# Designing a minibinder against a bacterial ferredoxin

The surface that the binder covered on this bacterial ferredoxin had two parts: a stretch of loops bearing cysteines, a valine and a tyrosine, and a neighbouring helical face that mixed leucines with charged side chains. The binder was a helical protein of 86 residues.

Target sequence: MATHFVTLITPEGETRLECSEDLSILDTASAHGLALPAVCRGGACSACVAKQVAGEAPDQSEQSYLSDEEVEAGYVLLCVAYARGECSFETHKTAEYLEQLAAKEV

Starting binder: GAREEYEEFIEEIVELLRERGFTGEAEEFRRLMLEELRKHRPSEDPSREEMLGFILINMAKNSHLFKSKAELRRIDAALINHFVLQ

Backbone model:
Amino acid sequence: MATHFVTLITPEGETRLECSEDLSILDTASAHGLALPAVCRGGACSACVAKQVAGEAPDQSEQSYLSDEEVEAGYVLLCVAYARGECSFETHKTAEYLEQLAAKEV
Amino acid sequence: GAREEYEEFIEEIVELLRERGFTGEAEEFRRLMLEELRKHRPSEDPSREEMLGFILINMAKNSHLFKSKAELRRIDAALINHFVLQ
Repeated sequence: MATHFVTLITPEGETRLECSEDLSILDTASAHGLALPAVCRGGACSACVAKQVAGEAPDQSEQSYLSDEEVEAGYVLLCVAYARGECSFETHKTAEYLEQLAAKEV
Repeated sequence: GAREEYEEFIEEIVELLRERGFTGEAEEFRRLMLEELRKHRPSEDPSREEMLGFILINMAKNSHLFKSKAELRRIDAALINHFVLQ
């Protein structure tokens, strides 16, 4: 089973995790005692959104909330994101994401 | 019981949607969520986070009942801002 190092930059600090390709980044964090924001846990809402800052784009083909433009800008729904290479994310980005969404809806 | 808690939460969201200008959508939302609740086997003492998760998933599953993806995302934003970020 392939694994990849994932770095999560949270408000409390930086954490590096070894993530299996078969386990979401959110679930991997939970298994290591790192509680990340989540509500729907199915890729259908903004509660688990993070911003990718480095590395390989994860597989988030199950997500149904983010636009293609937002995915290209680096937004990721961690609850349905699966590492495919070494990657890094800033977590706890729901407020920032919703502000940018509101600005586009005006 | 648990189903009554869900029903009360759904009604709370209906009122929030009306306050935010989603009046027509609020009635369809109520009907849809009550139908999905009939199929759901809720935990005995559901948290508000658990109930919100149920709501958000079922909104996405039934996205065709909304005028656009943009409308769905505005409703999601309203719920997250009110119940999670507030």

Nothing here was measured: the structures and all effects on binding were computed, and are best read as plausible estimates.

At the start, the binder's third helix lay against the target loop running from V39 to C45. Its fourth helix reached from that loop to the target's Y65 and the helical face around L98. Each design was made by editing the running best and was then compared with it.

## Design 1: D to F at position 76

With D to F at position 76, the predicted interaction kept the strength of the running best. In the fourth helix, the aspartate had touched the target's C45 and Y65 and hydrogen-bonded to S46 and Y65. Phenylalanine gave up those bonds but kept the packing and reached A44, so added nonpolar contact may have offset the loss. The starting design stayed in place.

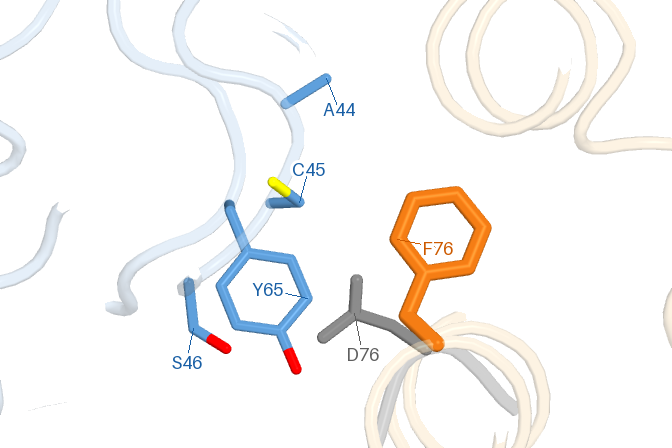
D to F at position 76, with the old side chain in gray, the new one in orange and the target's A44, C45, S46 and Y65 in blue. Dashes in these pictures mark polar contacts in a single prediction; some don't hold up in repeat predictions, and the text doesn't count them.

## Design 2: I to Y at position 80

I to Y at position 80 was a large loss for predicted binding. The isoleucine, in the fourth helix, had rested against the target's L98. With tyrosine the binder could not be placed reliably, so its new contacts were unknown. The longer ring may simply have needed too much room.

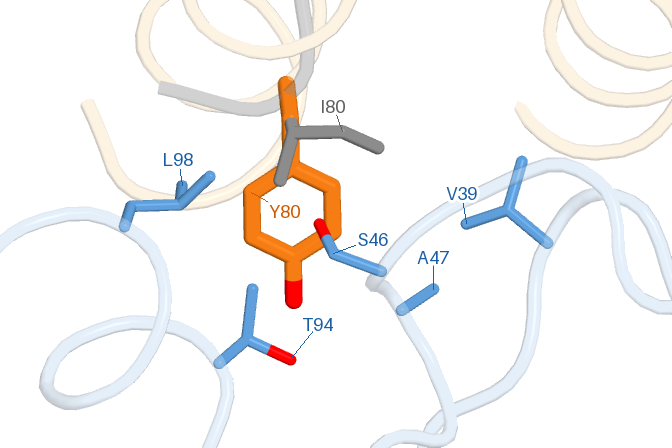
I to Y at position 80, near the target's V39, S46, A47, T94 and L98.

## Design 3: G to S at position 53 and R to I at position 73

The variant with G to S at position 53 and R to I at position 73 was predicted to be a weaker binder than the running best. In the third helix, serine added a hydrogen bond to the backbone of the target's V39, which glycine had only grazed. In the fourth, isoleucine still touched the target's Y65 and L101 but lost arginine's salt bridge to E70 and hydrogen bonds to Y65 and Y97. Those losses were a plausible cause, although the edits were not separated.

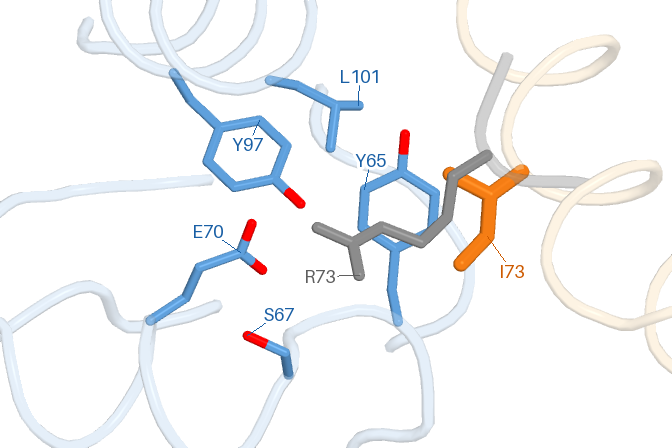
R to I at position 73, with the target's Y65, S67, E70, Y97 and L101.

## Design 4: G to T at position 53 and L to F at position 56

Modeling suggested that, upon G to T at position 53 and L to F at position 56, the binder lost affinity. Threonine hydrogen-bonded to the target's V39 backbone and touched C40, while phenylalanine met V39 and C45 as leucine had. The binder's I57, however, lost contact with C40 and G42. Together, the larger side chains may have shifted the third helix on the loop.

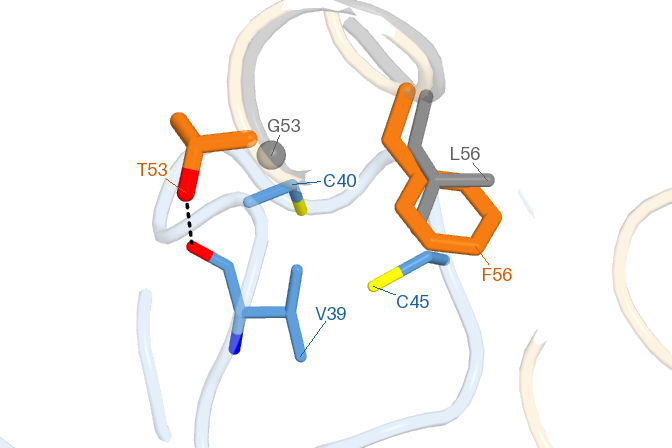
G to T at position 53 and L to F at position 56, facing the target's V39, C40 and C45.

## Design 5: L to N at position 56 and R to K at position 73

With L to N at position 56 and R to K at position 73, the modelled interaction lost strength. Asparagine kept the target's C45 but lost V39, a nonpolar partner better suited to leucine. Lysine preserved much of arginine's role, including the E70 salt bridge and the Y97 hydrogen bond. This pointed toward position 56, without clearing the lysine.

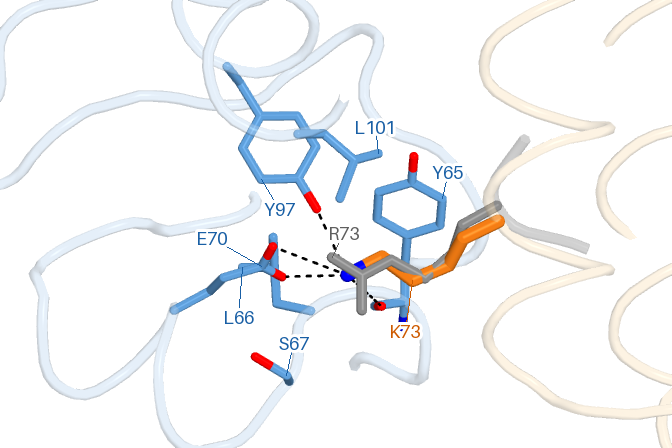
R to K at position 73, among the target's Y65, L66, S67, E70, Y97 and L101.

## Design 6: E to K at position 28 and E to L at position 71

Together, E to K at position 28 and E to L at position 71 were a gain for predicted binding. Neither position, in the second and fourth helices respectively, held a steady target contact before or after. The binder's K69 gained a hydrogen bond to the target's Y65 backbone, but the contacts did not really explain the result. Removing negative charge may have helped against an acidic target. Both edits entered the running best.

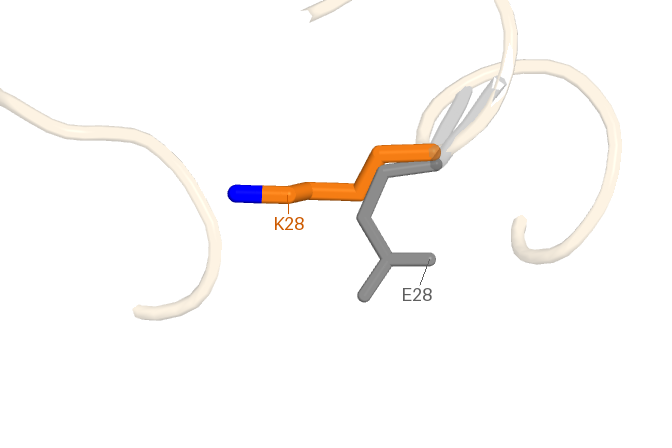
E to K at position 28, with no target residue near enough to be shown.

## Design 7: G to A at position 53 and I to L at position 57

Versus the running best, the variant with G to A at position 53 and I to L at position 57 was expected to be the stronger binder. Alanine settled against the target's V39, which glycine had only brushed, and it also generally stabilizes helices. Leucine kept isoleucine's contact with C40, though not with G42. The pair may have fitted the loop more comfortably, and both edits were carried forward.

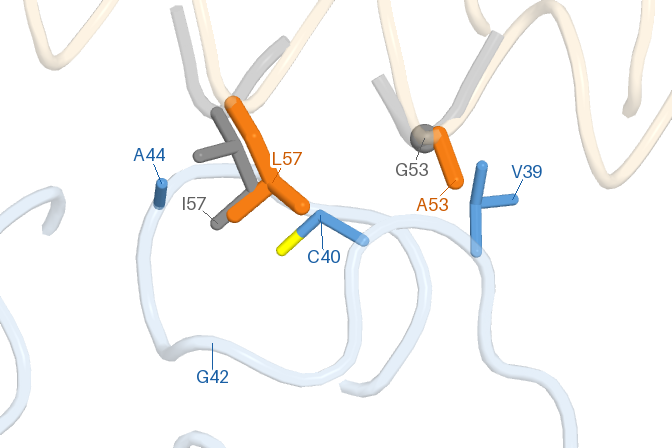
G to A at position 53 and I to L at position 57, beside the target's V39, C40, G42 and A44.

## Design 8: R to E at position 73

Upon R to E at position 73, the binder was predicted to lose affinity. Glutamate still lay against the target's Y65 and L101, but the E70 salt bridge and Y97 hydrogen bond disappeared. This single edit suggested that packing could not replace arginine's polar contacts, particularly with a negative charge now near E70.

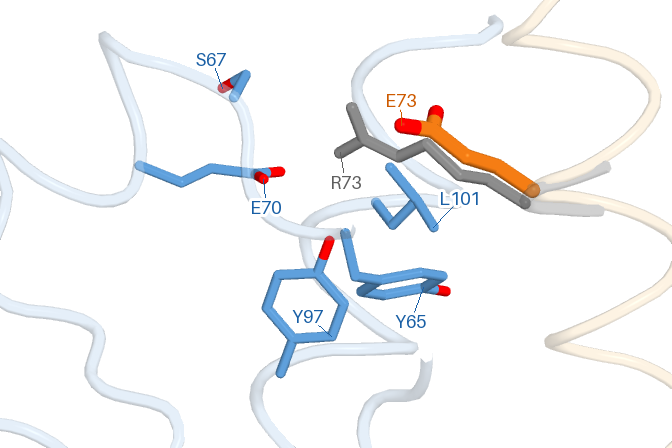
R to E at position 73, with the target's Y65, S67, E70, Y97 and L101.

## Design 9: L to I at position 57

With L to I at position 57, the computed interaction weakened against the running best. Both isomers touched the target's C40, so the contacts offered no explanation. Isoleucine branches closer to the backbone, which may have suited this helical position less well. The reversal showed that leucine mattered alongside A53, but left alanine's own contribution open.

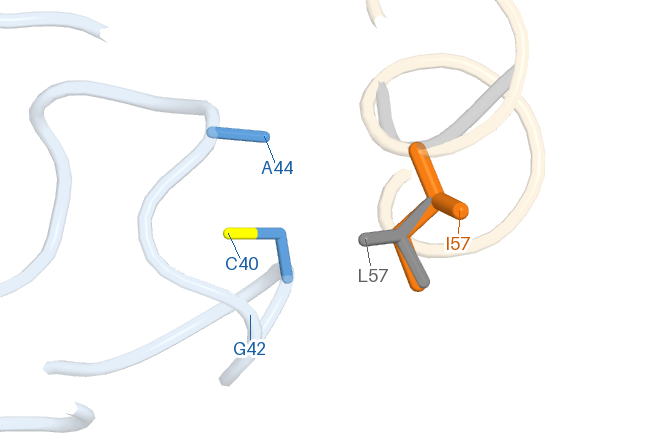
L to I at position 57, near the target's C40, G42 and A44.

## Design 10: R to W at position 73

R to W at position 73 was a large setback for predicted binding. Tryptophan touched the target's Y65, S67 and L101 and hydrogen-bonded to the Y65 backbone, yet lost the links to E70 and Y97. The binder's K69 also stopped packing against Y65. A rigid, neutral ring was apparently a poor substitute for a flexible, positive side chain.

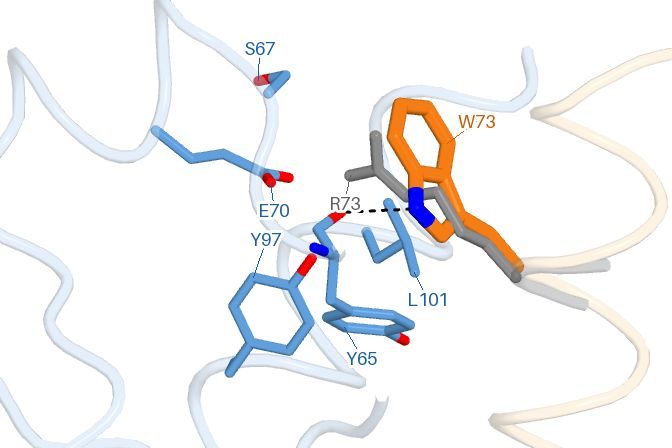
R to W at position 73, amid the target's Y65, S67, E70, Y97 and L101.

## Design 11: L to G at position 52

The variant with L to G at position 52 was modelled as a much weaker binder than the running best. Leucine had covered the target's V39 from the third helix, whereas glycine scarcely reached it. Farther away, the binder's K69 lost its packing with Y65, and R73 its hydrogen bond to Y97. Glycine likely both removed hydrophobic contact and loosened the helix.

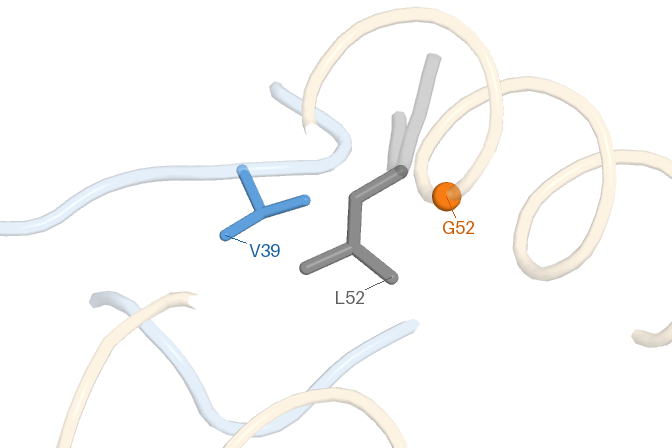
L to G at position 52, opposite the target's V39.

## Design 12: D to N at position 76

Modeling suggested that, upon D to N at position 76, the binder gained affinity. Asparagine kept the packing with the target's C45 and Y65, and traded the hydrogen bonds to S46 and Y65 for one to the A44 backbone. The binder's L56 now reached C40, I80 reached C45, and R73 bonded to the Y65 backbone, although some packing with Y65, L98 and L101 was lost elsewhere. Shedding the charge without adding phenylalanine's bulk may have let the binder sit closer to the loop. This became the running best.

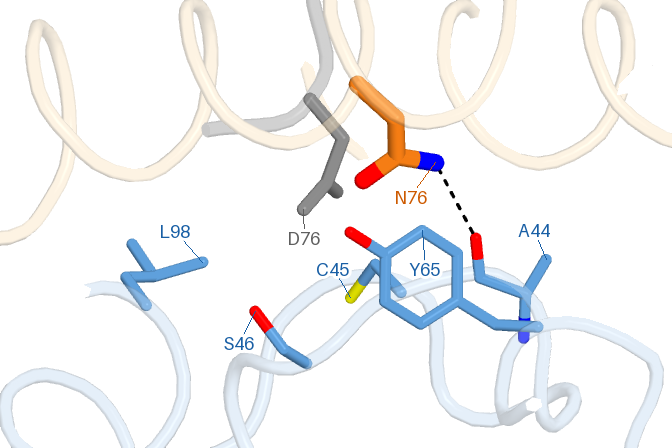
D to N at position 76, with the target's A44, C45, S46, Y65 and L98.

## Design 13: R to K at position 74

With R to K at position 74, the predicted interaction held its strength. Lysine, in the fourth helix, still touched the target's E105 but no longer formed arginine's salt bridge with it. That bridge therefore seemed to contribute little. The running best kept its arginine.

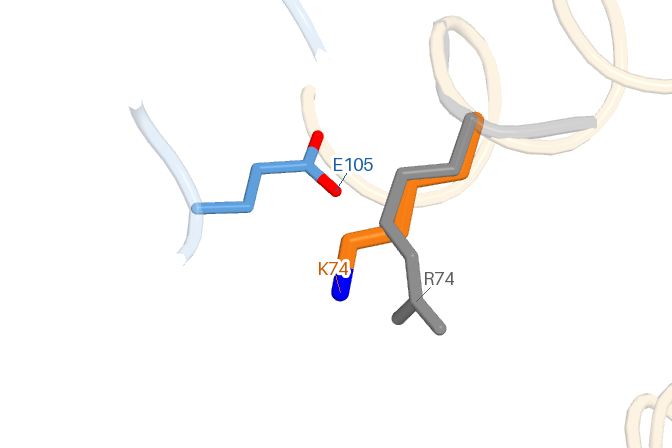
R to K at position 74, next to the target's E105.

## Design 14: R to M at position 74 and I to Y at position 80

R to M at position 74 with I to Y at position 80 was a heavy loss for modelled binding. Methionine touched the target's E105 without a salt bridge. Tyrosine kept L98 and reached A47 and T94 but lost C45, while the binder's L56 came away from V39 and C40. Tyrosine was the likelier cause, given its result in design 2, and may have wedged the binder off the loop.

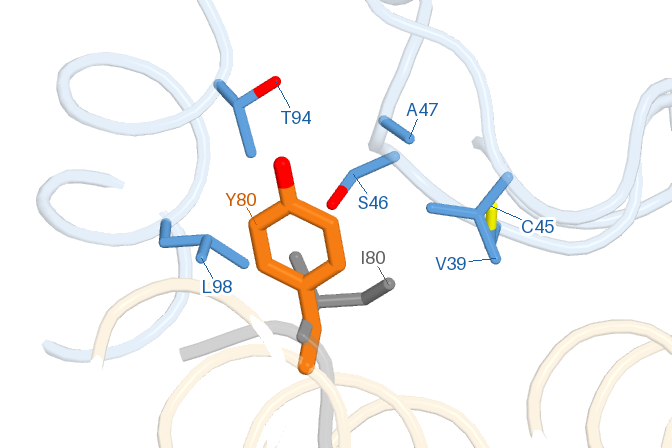
I to Y at position 80, with the target's V39, C45, S46, A47, T94 and L98.

## Design 15: E to K at position 49 and L to T at position 57

The variant with E to K at position 49 and L to T at position 57 was predicted to bind more weakly than the running best. Lysine touched the target's V39 from the third helix, as glutamate had. Leucine had by now been contacting both C40 and G42, whereas the shorter threonine only skimmed C40 and A44, and the binder's L56 lost C40. Poorer loop coverage could explain the result, though the charge reversal might also have contributed.

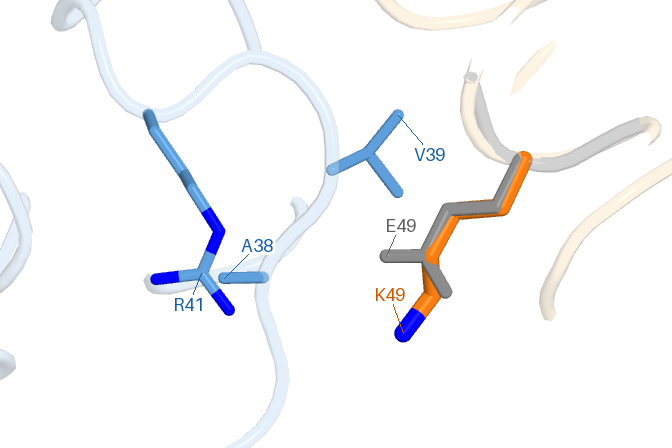
E to K at position 49, near the target's A38, V39 and R41.

## Design 16: L to Y at position 56

Upon L to Y at position 56, the binder lost a great deal of predicted affinity. Tyrosine kept the target's V39 and C45 but lost C40, and the binder's I80 was parted from C45. Taken with the phenylalanine and asparagine variants, this suggested a site suited to a medium-sized aliphatic side chain.

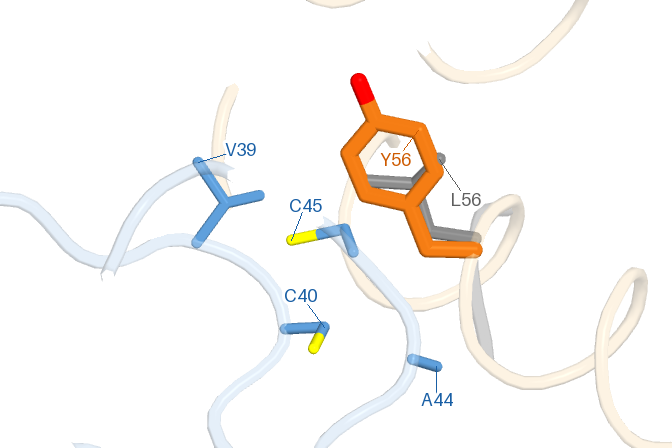
L to Y at position 56, against the target's V39, C40, A44 and C45.

## Design 17: R to N at position 74 and N to V at position 76

With R to N at position 74 and N to V at position 76, the computed interaction was about as strong as that of the running best. At 74, a hydrogen bond replaced the salt bridge to the target's E105. At 76, valine lost the A44 hydrogen bond but still touched C45 and Y65. Unless the edits offset each other, neither original polar contact was essential. The pair was not kept.

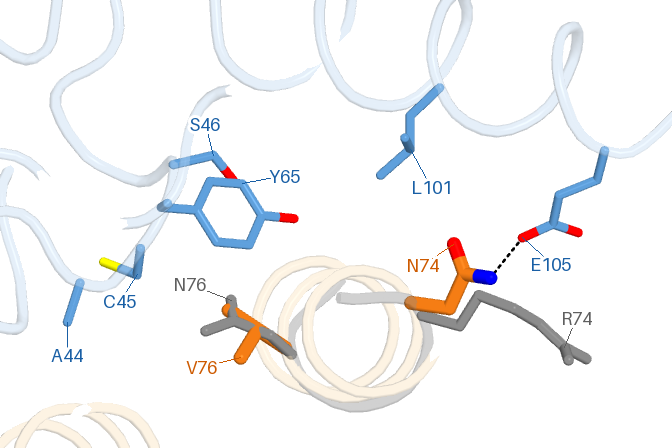
R to N at position 74 and N to V at position 76, with the target's A44, C45, S46, Y65, L101 and E105.

## Design 18: L to I at position 57 and R to E at position 74

L to I at position 57 with R to E at position 74 was a loss for predicted binding. Isoleucine kept leucine's contacts with the target's C40 and G42, while glutamate replaced the E105 salt bridge with a pairing of like charges. Repulsion was plausible, but isoleucine alone had already been unfavorable in design 9, so the cost of glutamate remained uncertain.

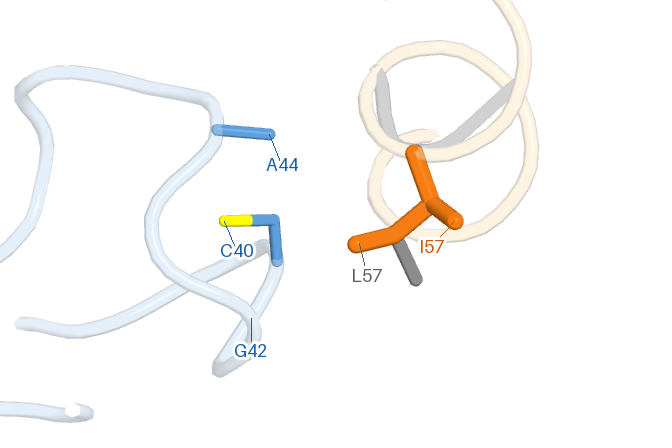
L to I at position 57, beside the target's C40, G42 and A44.

## What this target wants from a binder

The best overall was design 12, predicted to bind far better than the start, with a confidently modelled interface. It carried E to K at position 28, G to A at position 53, I to L at position 57, E to L at position 71 and D to N at position 76.

Final binder: GAREEYEEFIEEIVELLRERGFTGEAEKFRRLMLEELRKHRPSEDPSREEMLAFILLNMAKNSHLFKSKALLRRINAALINHFVLQ

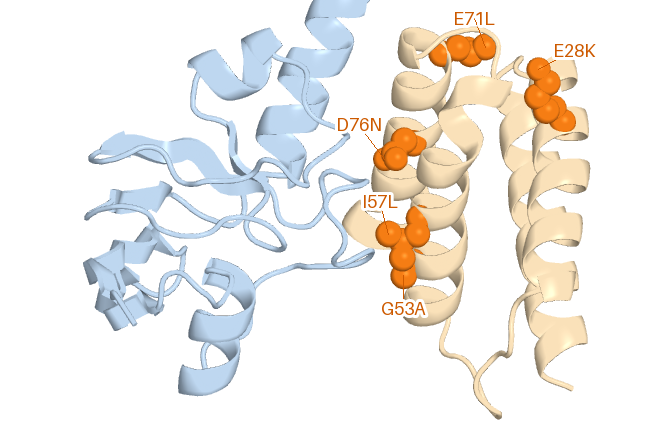
The final complex, with the target in pale blue, the binder in pale orange and the side chains that differ from the start as orange spheres.

Over the target's loop from V39 to C45, the predictions favored a close aliphatic fit: leucines at binder positions 52, 56 and 57, accompanied by alanine at 53, and isoleucine at 80 spanning C45 and L98. They disfavored glycine at 52, isoleucine at 57 and, strongly, tyrosine at 56 or 80. Serine or threonine at 53 appeared only in paired edits predicted to weaken binding.

At binder position 73, the predictions favored arginine, which linked the target's Y65, E70 and Y97, and argued against an acidic or bulky aromatic replacement. Position 76, against C45 and Y65, seemed best served by a compact, neutral side chain such as asparagine or perhaps valine. Position 74 was more tolerant, although an acid beside the target's E105 remained suspect. Away from the interface, the predictions favored replacing the glutamates at 28 and 71 together, for reasons the contacts left unclear.